# Mutating a nanobody against BamE

The starting design is a 124-residue nanobody that sits against a largely helical surface of BamE, a subunit of the beta-barrel assembly machine, here from an unclassified Janthinobacterium. All structures are predicted, and every verdict on binding is computed from them rather than measured.

Target sequence: MQIKLVPTLIIATLLAGCSGAPSESEVRDALSREMTLQTPSFLQVDIPGVVAKIKVLGCSKADTSGYLCDIQGVEGQVSGMRFIKTDKGWSVARK

Starting nanobody: QVQLVESGGSLVQPGGSLRLSCAASGRTDDIDSMGWFRQAPGKEREFVAAIIVLFLYTNYADSAKGRFTLSRDNTKNTVYLQMNSLKPDDTAVYYCAAVDPDGSDPKGMYPDYWGQGTQVTVSS

Computed backbone of the complex, before any changes:
Amino acid sequence: MQIKLVPTLIIATLLAGCSGAPSESEVRDALSREMTLQTPSFLQVDIPGVVAKIKVLGCSKADTSGYLCDIQGVEGQVSGMRFIKTDKGWSVARK
Amino acid sequence: QVQLVESGGSLVQPGGSLRLSCAASGRTDDIDSMGWFRQAPGKEREFVAAIIVLFLYTNYADSAKGRFTLSRDNTKNTVYLQMNSLKPDDTAVYYCAAVDPDGSDPKGMYPDYWGQGTQVTVSS
């Protein structure tokens, strides 16, 4: 008598069934726009270079709206940022 | 609005160290960047260091690189300027400054809020 253990397929790629999460490139585009808005002109910042070094570690559906993504900056610190889909694509939500 | 309160300015000998603090209060949710400027007697106010808050990205004036370190407490609206290897030329009033996206300059050419300043004097 042999018991077949069927491994439970963890369908992490189907979080919330139909994932609407932003892709890594969509996150980078949103970060580039937001960094442009938040960088004061008295700073000389290579925004494309900084955004290219940022790592997107994963996104999950936010409690309010959009997706909460873990973003690792160029200095290695990780912070959560919320992203919402707009007519112009994905944007960083400030709330 | 936003209030900025500096502390930590003192008289120190050349080669010494100081740590300046700036606490922000009021409507701090929308602050895009915070940092430090300084003004020596007879000179224009000049940029020292700033952090872009959302990205935790720091930038320094050439005169500060390698000697000064800007940091921010992520749980508070407080920035710190650690100043090492101080020189007489660092003598100035140090001002905390903040940029608000709803301020008078959408591109952030000038800070929207300033503290009262804290005096740093480097002298033997």
């Amino acid at each position: 008598m042999q018991i077949k253990l069927v491994p439970t397929l963890i369908i992490a790629t189907l979080l919330a069934g139909c994932s609407g999460a932003p892709s890594e490139s969509e996150v980078r585009d949103a970060l580039s726009r937001e960094m442009t808005l938040q960088t004061p002109s008295f700073l000389q910042v290579d925004i494309p270079g900084v955004v290219a070094k940022i790592k997107v570690l994963g996104c999950s559906k936010a409690d309010t709206s959009g997706y909460l993504c873990d973003i690792q900056g160029v200095e290695g610190q990780v912070s959560g940022m919320r992203f919402i889909k707009t007519d112009k694509g994905w944007s960083v939500a400030r709330k | 609005q936003v209030q900025l309160v500096e502390s930590g300015g003192s008289l120190v000998q050349p080669g010494g160290s100081l740590r300046l603090s700036c606490a922000a209060s009021g409507r701090t949710d929308d602050i895009d960047s915070m940092g430090w400027f300084r003004q020596a007697p007879g000179k224009e106010r000049e940029f020292v260091a700033a952090i872009i808050v959302l990205f935790l990205y720091t930038n320094y004036a050439d005169s500060a690189k390698g000697r000064f370190t800007l940091s921010r407490d992520n749980t508070k609206n407080t920035v710190y300027l650690q100043m090492n290897s101080l020189k007489p030329d660092d003598t100035a009033v140090y001002y905390c400054a903040a940029v608000d996206p709803d301020g008078s300059d959408p591109k952030g050419m000038y800070p929207d809020y300033w503290g009262q300043g804290t005096q740093v004097t480097v002298s033997s």

Numbering runs sequentially along each chain and follows no antibody scheme. The nanobody's CDR2 lays Ile52, Leu54, Phe55 and Tyr57 against the target surface around Glu34, Met35 and Gln38. Framework residues Phe37 and Phe47 meet target Phe42, while the CDR3 backbone hydrogen-bonds to target Ser41. Each step mutates the incumbent, the best design so far.

## Step 1: S33T and L56S

Ser33 in CDR1 rests on target Pro40, and Leu56 in CDR2 on target Gln77. The predicted consequence of S33T and L56S is that binding improves, and both are kept.

Thr33 retains its packing and adds a hydrogen bond to the backbone of target Gln38. Ser56 stays against target Gln77 and bonds to it through its own backbone. Either new bond could account for the gain.

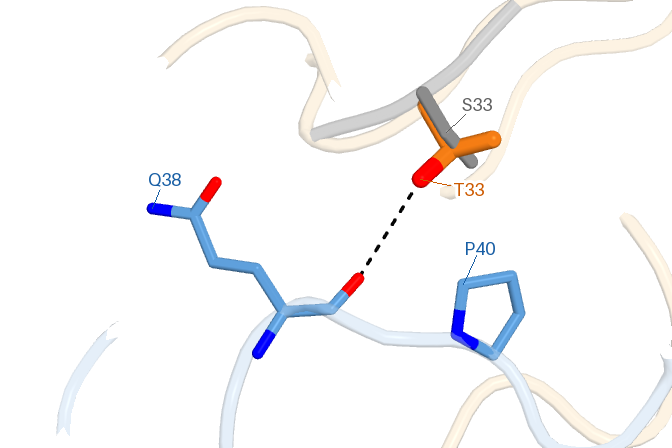
S33T beside target Gln38 and Pro40, with the old side chain gray, the new one orange and target residues blue. Here and below, any dashes link polar atoms that lie close in one sampled model; the text counts only contacts that most of the models share.

## Step 2: I52F and F55W

Both mutations enlarge CDR2 side chains: Ile52 lies on target Thr39 and Leu43, and Phe55 on target Leu31, Glu34 and Met35. The variant is predicted to bind far less strongly, so the incumbent stays.

Neither new ring can be placed reliably. Crowding is plausible, but there are no dependable contacts to confirm it.

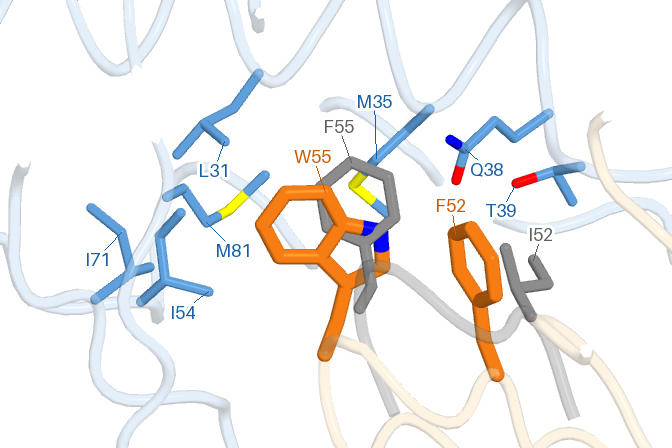
I52F and F55W with target Leu31, Met35, Gln38 and Thr39.

## Step 3: D32A and Y110R

Asp32 in CDR1 leans on target Gln38, while Tyr110 in CDR3 has no lasting contact. With D32A and Y110R applied, binding is expected to be enhanced, and this becomes the incumbent.

Ala32 only grazes target Gln38, as Arg110 does target Phe42. The pair makes the nanobody more positive, but the contacts do not explain the gain.

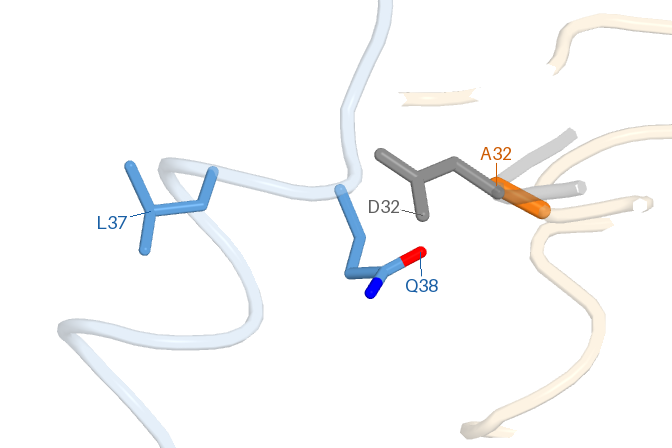
D32A near target Leu37 and Gln38.

## Step 4: T58K, P106G and D112K

Thr58 in CDR2 and Pro106 and Asp112 in CDR3 all lack steady target contacts. Mutating them has essentially no computed effect on binding, and the incumbent stands.

Lys58 forms a salt bridge with target Glu75. The nanobody's Gly108 loses its bonds to target Ser41, while its neighbor Met109 gains one. These changes may cancel, or the salt bridge may barely repay the cost of taking water from two charges.

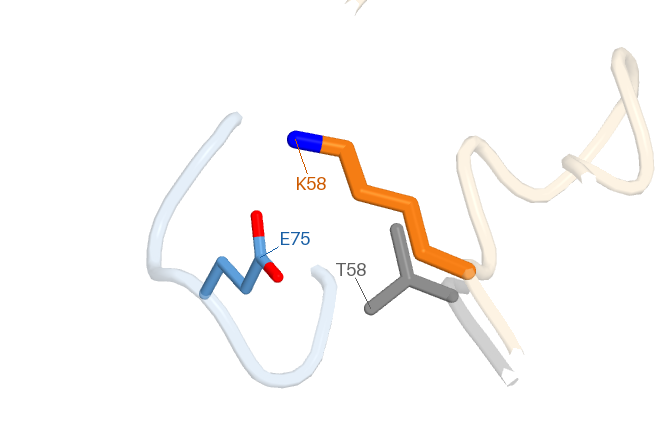
T58K and target Glu75.

## Step 5: S56G, Y57L and P101V

In CDR2, Ser56 touches target Gln77, and Tyr57 covers target Met35, Val45 and Val50. Pro101 in CDR3 brushes target Gln38. Owing to these mutations, the modelled complex weakens greatly, and they are dropped.

Leu57 no longer reaches target Val45, Gly56 and Val101 make only faint contacts, and the nanobody's Leu54 and Phe55 both lose target Glu34. A flexible glycine beside a smaller side chain may loosen CDR2.

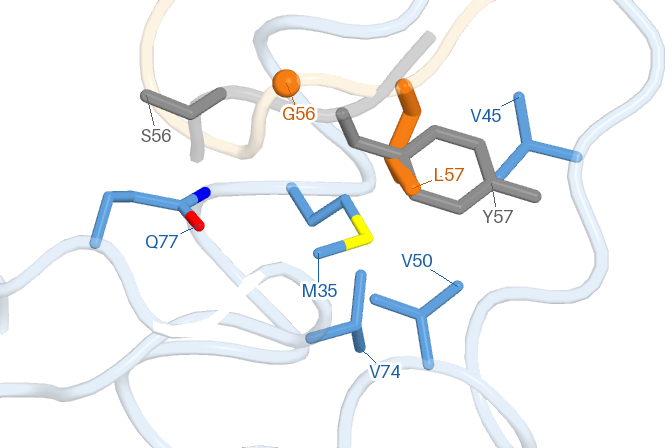
Y57L and S56G with target Met35, Val45, Val50 and Gln77.

## Step 6: T33A and I52W

Thr33 sits on target Pro40, and Ile52 among target Gln38, Thr39 and Leu43. For T33A with I52W, the prediction is that binding worsens sharply, so neither is retained.

Ala33 loses its packing. Trp52 trades target Leu43 for Met35, which the nanobody's Tyr57 ceases to touch. The bulky indole may be displacing a neighbor, although the loss of threonine could also matter.

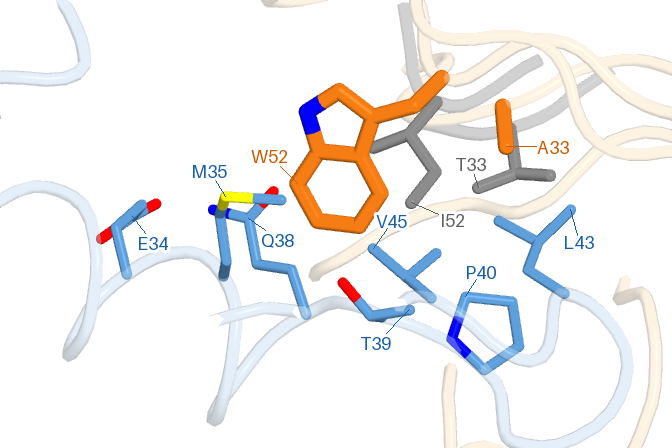
I52W and T33A with target Met35, Gln38, Thr39, Pro40 and Leu43.

## Step 7: S56K and Y57L

Ser56 again starts against target Gln77, and Tyr57 against target Met35, Val45 and Val50. This variant is predicted to bind about as strongly as the incumbent, which remains in place.

Leu57 keeps only target Val50, while Lys56 hydrogen-bonds to target Ser79. The new bond may offset the lost packing. Alternatively, Y57L may cost little, with its companions responsible for much of the drop in step 5.

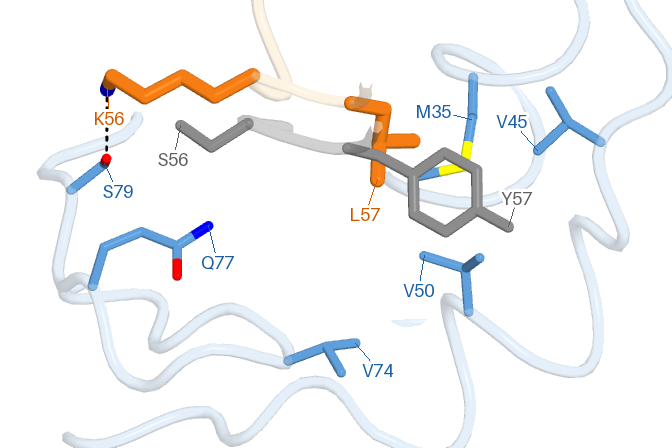
Y57L and S56K with target Met35, Val50, Gln77 and Ser79.

## Step 8: L54N, S56G and Y57R

Leu54 lies against target Glu34 and Met81, Ser56 against target Gln77, and Tyr57 on its methionine and valine patch. With all three mutations applied, computed binding is greatly reduced, and the incumbent stays.

Asn54 hydrogen-bonds to target Gln38, but Gly56 and Arg57 scarcely reach the target. A charged arginine is probably a poor cover for a nonpolar patch, and S56G has now appeared in two large losses.

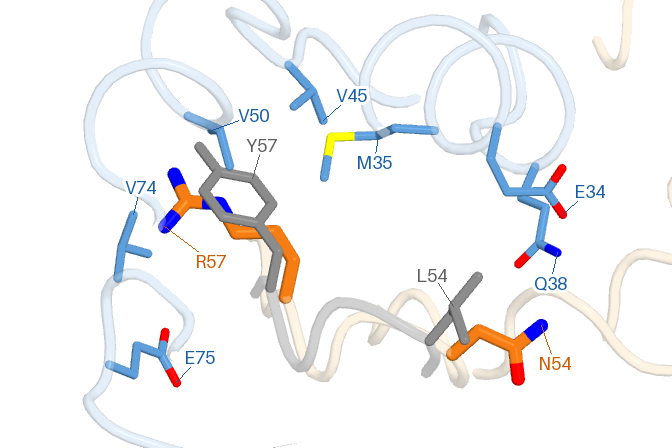
Y57R and L54N with target Glu34, Gln38, Val50 and Glu75.

## Step 9: A32F, I52T and R110H

Ala32 and Arg110 lightly touch target Gln38 and Phe42, respectively, while Ile52 fits against target Gln38, Thr39 and Leu43. The combination is predicted to be highly unfavorable and is discarded.

No trustworthy bound arrangement emerges, so contacts offer no explanation. One suspect is threonine at 52, which keeps isoleucine's branching but has less nonpolar surface.

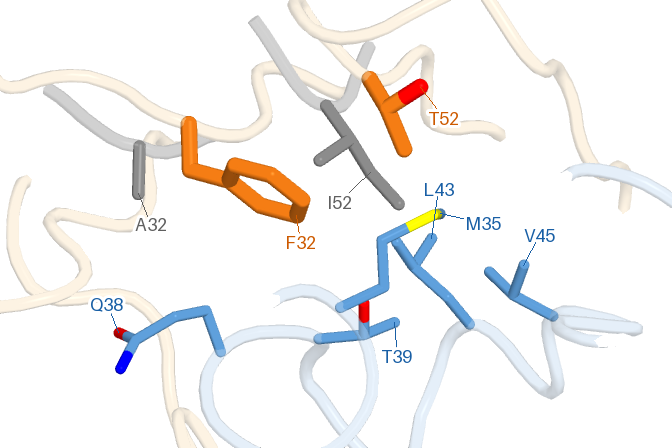
I52T and A32F with target Gln38, Thr39 and Leu43.

## Step 10: K107Y and G108F

In CDR3, Lys107 skims target Pro40 and Ser41, and the Gly108 backbone hydrogen-bonds to that serine. Owing to K107Y and G108F, the complex is expected to weaken greatly, and neither is kept.

Tyr107 finds no steady partner, and Phe108 preserves only the backbone-to-backbone bond. The rings add no packing, and the loop may need a conformation that glycine adopts more easily.

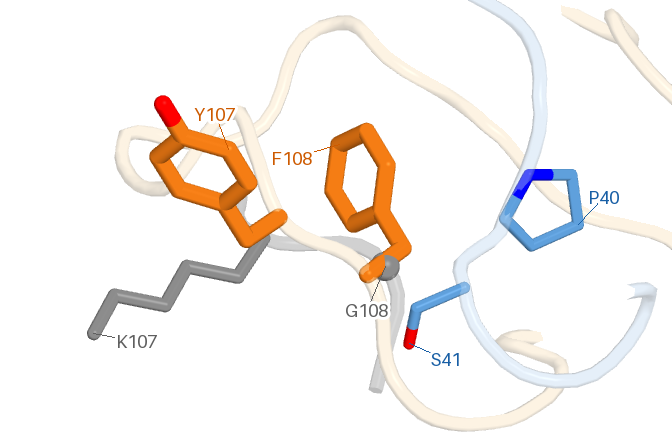
G108F and K107Y beside target Pro40 and Ser41.

## Step 11: I52Q, N59L and R110W

Ile52 contacts target Gln38, Thr39 and Leu43, the last shared with CDR2's Asn59, while Arg110 grazes target Phe42. The computed consequence of these mutations is much worse binding, and the incumbent stands.

Gln52 exchanges its packing for a hydrogen bond to target Gln38. Leu59 adds target Val45, and Trp110 stays peripheral. The lost nonpolar fit at 52 seems the likeliest cause.

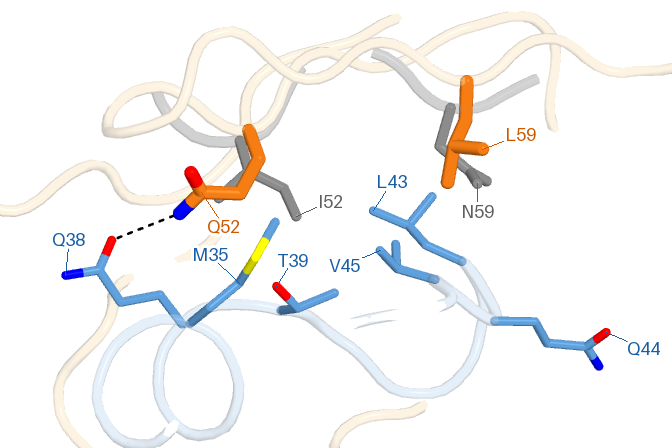
I52Q and N59L with target Gln38, Thr39, Leu43 and Val45.

## Step 12: L54Q and F55W

Leu54 rests on target Glu34 and Met81. Phe55 meets target Leu31, Glu34 and Met35, and its backbone bonds to target Gln77. The variant is predicted to bind far more weakly and is set aside.

Both new residues touch target Met81, but neither holds target Glu34. The backbone bond disappears, and the nanobody's Tyr57 loses target Met35. Tryptophan may be too large here, consistent with step 2.

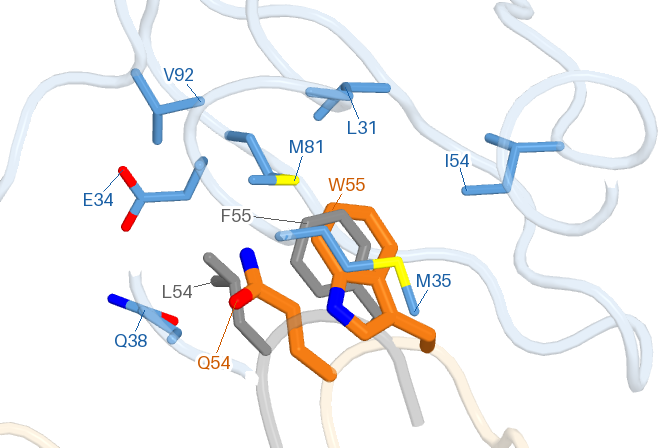
F55W and L54Q with target Leu31, Glu34, Met35 and Met81.

## Step 13: L54R, D100E and D105G

Leu54 begins on target Glu34 and Met81, while Asp100 and Asp105 in CDR3 have no stable contacts. With these mutations applied, modelled binding is enhanced, and all three enter the incumbent.

Arg54 forms a salt bridge with target Glu34 and bonds to the backbone of target Ala93. In CDR3, Pro101 settles on target Gln38, and Asp102 pairs its backbone with that of target Leu37. The gain could come from the charge pair, a resettled CDR3, or both.

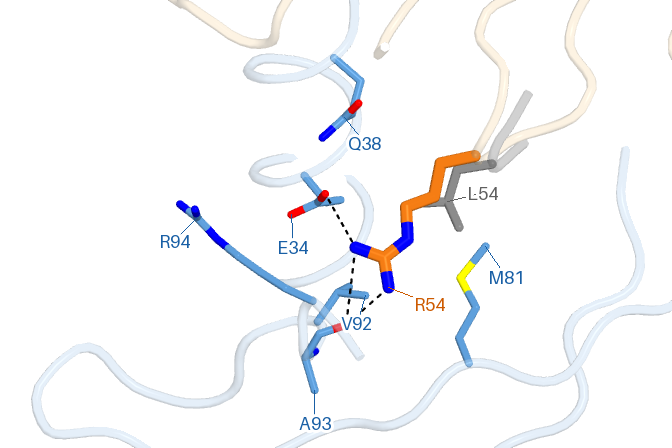
L54R with target Glu34, Met81 and Ala93.

## Step 14: Y57L, P101V and M109R

Tyr57 covers target Met35, Val45 and Val50, Pro101 meets target Gln38, and Met109 brushes target Ser41 and Phe42. Against BamE, this set is predicted to be unfavorable, so it is dropped.

Leu57 holds only target Val50, Val101 shifts to target Arg94, and Arg109 remains marginal. The nanobody also loses its Arg54 salt bridge and Asp102 backbone bond, which may undo the previous gain.

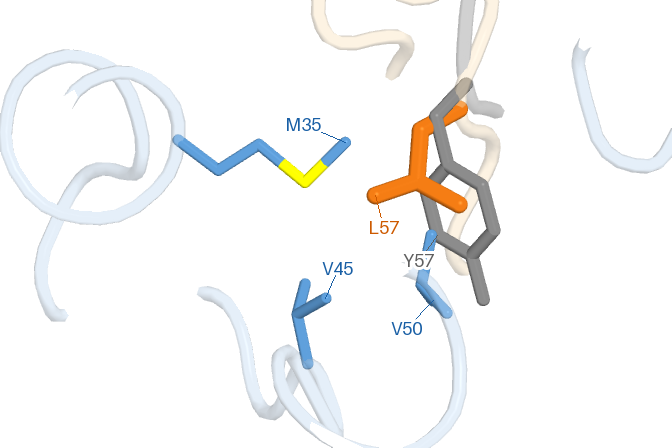
Y57L with target Met35, Val45 and Val50.

## Step 15: I52Q, Y57T and G108I

Ile52 lies on target Gln38, Thr39 and Leu43, Tyr57 covers its nonpolar patch, and Gly108 bonds to the backbone of target Ser41 and Phe42. Owing to these mutations, the predicted complex weakens severely, and the incumbent stays.

Gln52 hydrogen-bonds to target Thr39, Thr57 retains only target Val50, and Ile108 gains target Pro40 but loses the Phe42 bond. CDR1 sheds contacts too, so the damage is probably spread across the loops.

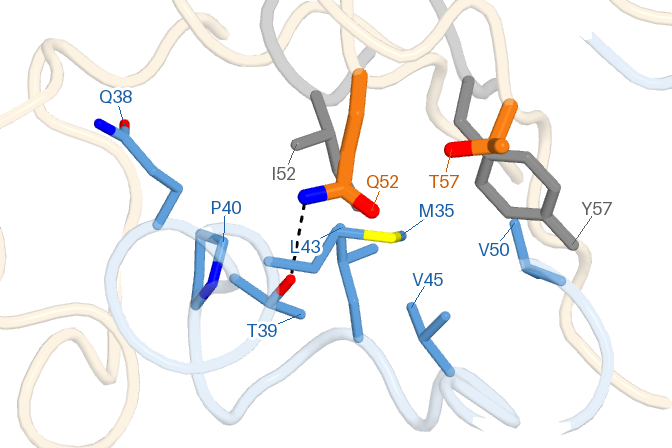
I52Q and Y57T with target Met35, Thr39, Leu43 and Val50.

## Step 16: A50V, P101I and G103M

The nanobody's Ala50 touches target Leu43, Pro101 touches target Gln38, and Gly103 has no steady partner. When all three are enlarged, computed binding worsens greatly, and none is kept.

Met103 reaches target Arg94, but Ile101 makes only glancing contacts. The new valine still meets target Leu43, which the nanobody's Ile52 now loses, and framework Phe47 leaves target Phe42. Extra bulk at 50 may wedge the surfaces apart.

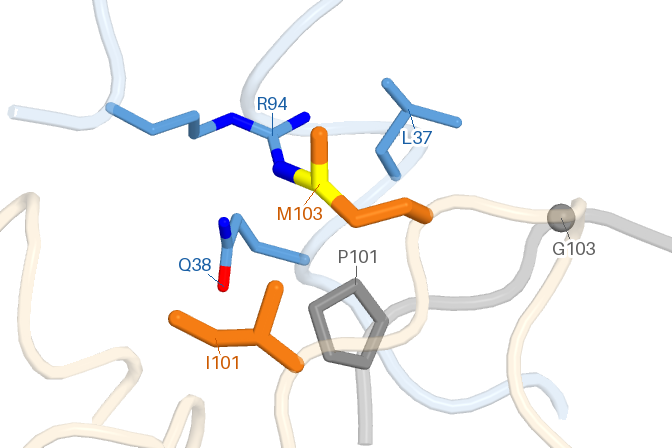
P101I and G103M with target Leu37, Gln38 and Arg94.

## Step 17: R54L, N59H and V99S

Arg54 bonds to target Glu34 and Ala93, Asn59 rests on target Leu43, and Val99 in CDR3 on target Pro40 and Phe42. The variant is predicted to bind more strongly and becomes the incumbent.

The restored Leu54 lies against target Glu34, Gln38 and Met81. His59 bonds to the backbone of target Leu43 and reaches target Val45. Ser99 makes little contact, but the nanobody's Gly103 gains backbone bonds to target Leu37 and Ser41. These additions apparently outweigh the lost salt bridge and packing, though no single mutation can be credited.

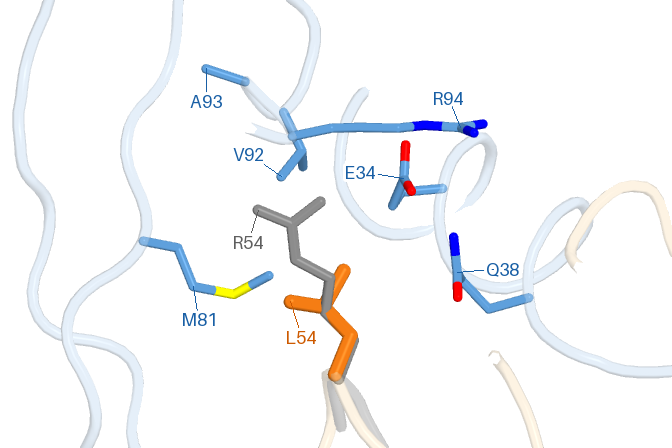
R54L with target Glu34, Gln38 and Met81.

## The resulting design

The best design overall comes from step 17 and carries D32A, S33T, L56S, N59H, V99S, D100E, D105G and Y110R. It is predicted to bind far better than the starting nanobody, with a confidently modelled interface.

Final nanobody: QVQLVESGGSLVQPGGSLRLSCAASGRTDDIATMGWFRQAPGKEREFVAAIIVLFSYTHYADSAKGRFTLSRDNTKNTVYLQMNSLKPDDTAVYYCAASEPDGSGPKGMRPDYWGQGTQVTVSS

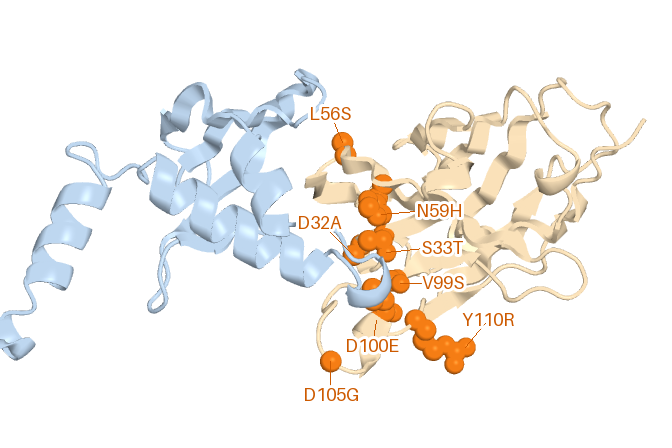
The whole final complex, with the target pale blue, the nanobody pale orange and side chains that differ from the start as orange spheres.

## What BamE wants from a binder

The predictions favor a nonpolar CDR2 core of the proper size: Ile52 against target Gln38 and Thr39, Phe55 against target Leu31 and Met35, and Tyr57 against target Met35 and Val50. Nanobody position 54 accepts either leucine for packing or arginine to pair with target Glu34. Around target Phe42 and Leu43, the favored design keeps its framework phenylalanines and small Ala50.

At the edges, the predictions favor polar residues such as Thr33, Ser56 and His59. They also favor glycines at 103 and 108, where CDR3 pairs its backbone with target Leu37, Ser41 and Phe42.

They disfavor aromatic or polar replacements at nanobody position 52, tryptophan at 55, glycine at 56 and bulky residues at 108. Replacing Tyr57 at best leaves predicted binding level. Because every step combines mutations, these preferences are inferences from recurring patterns.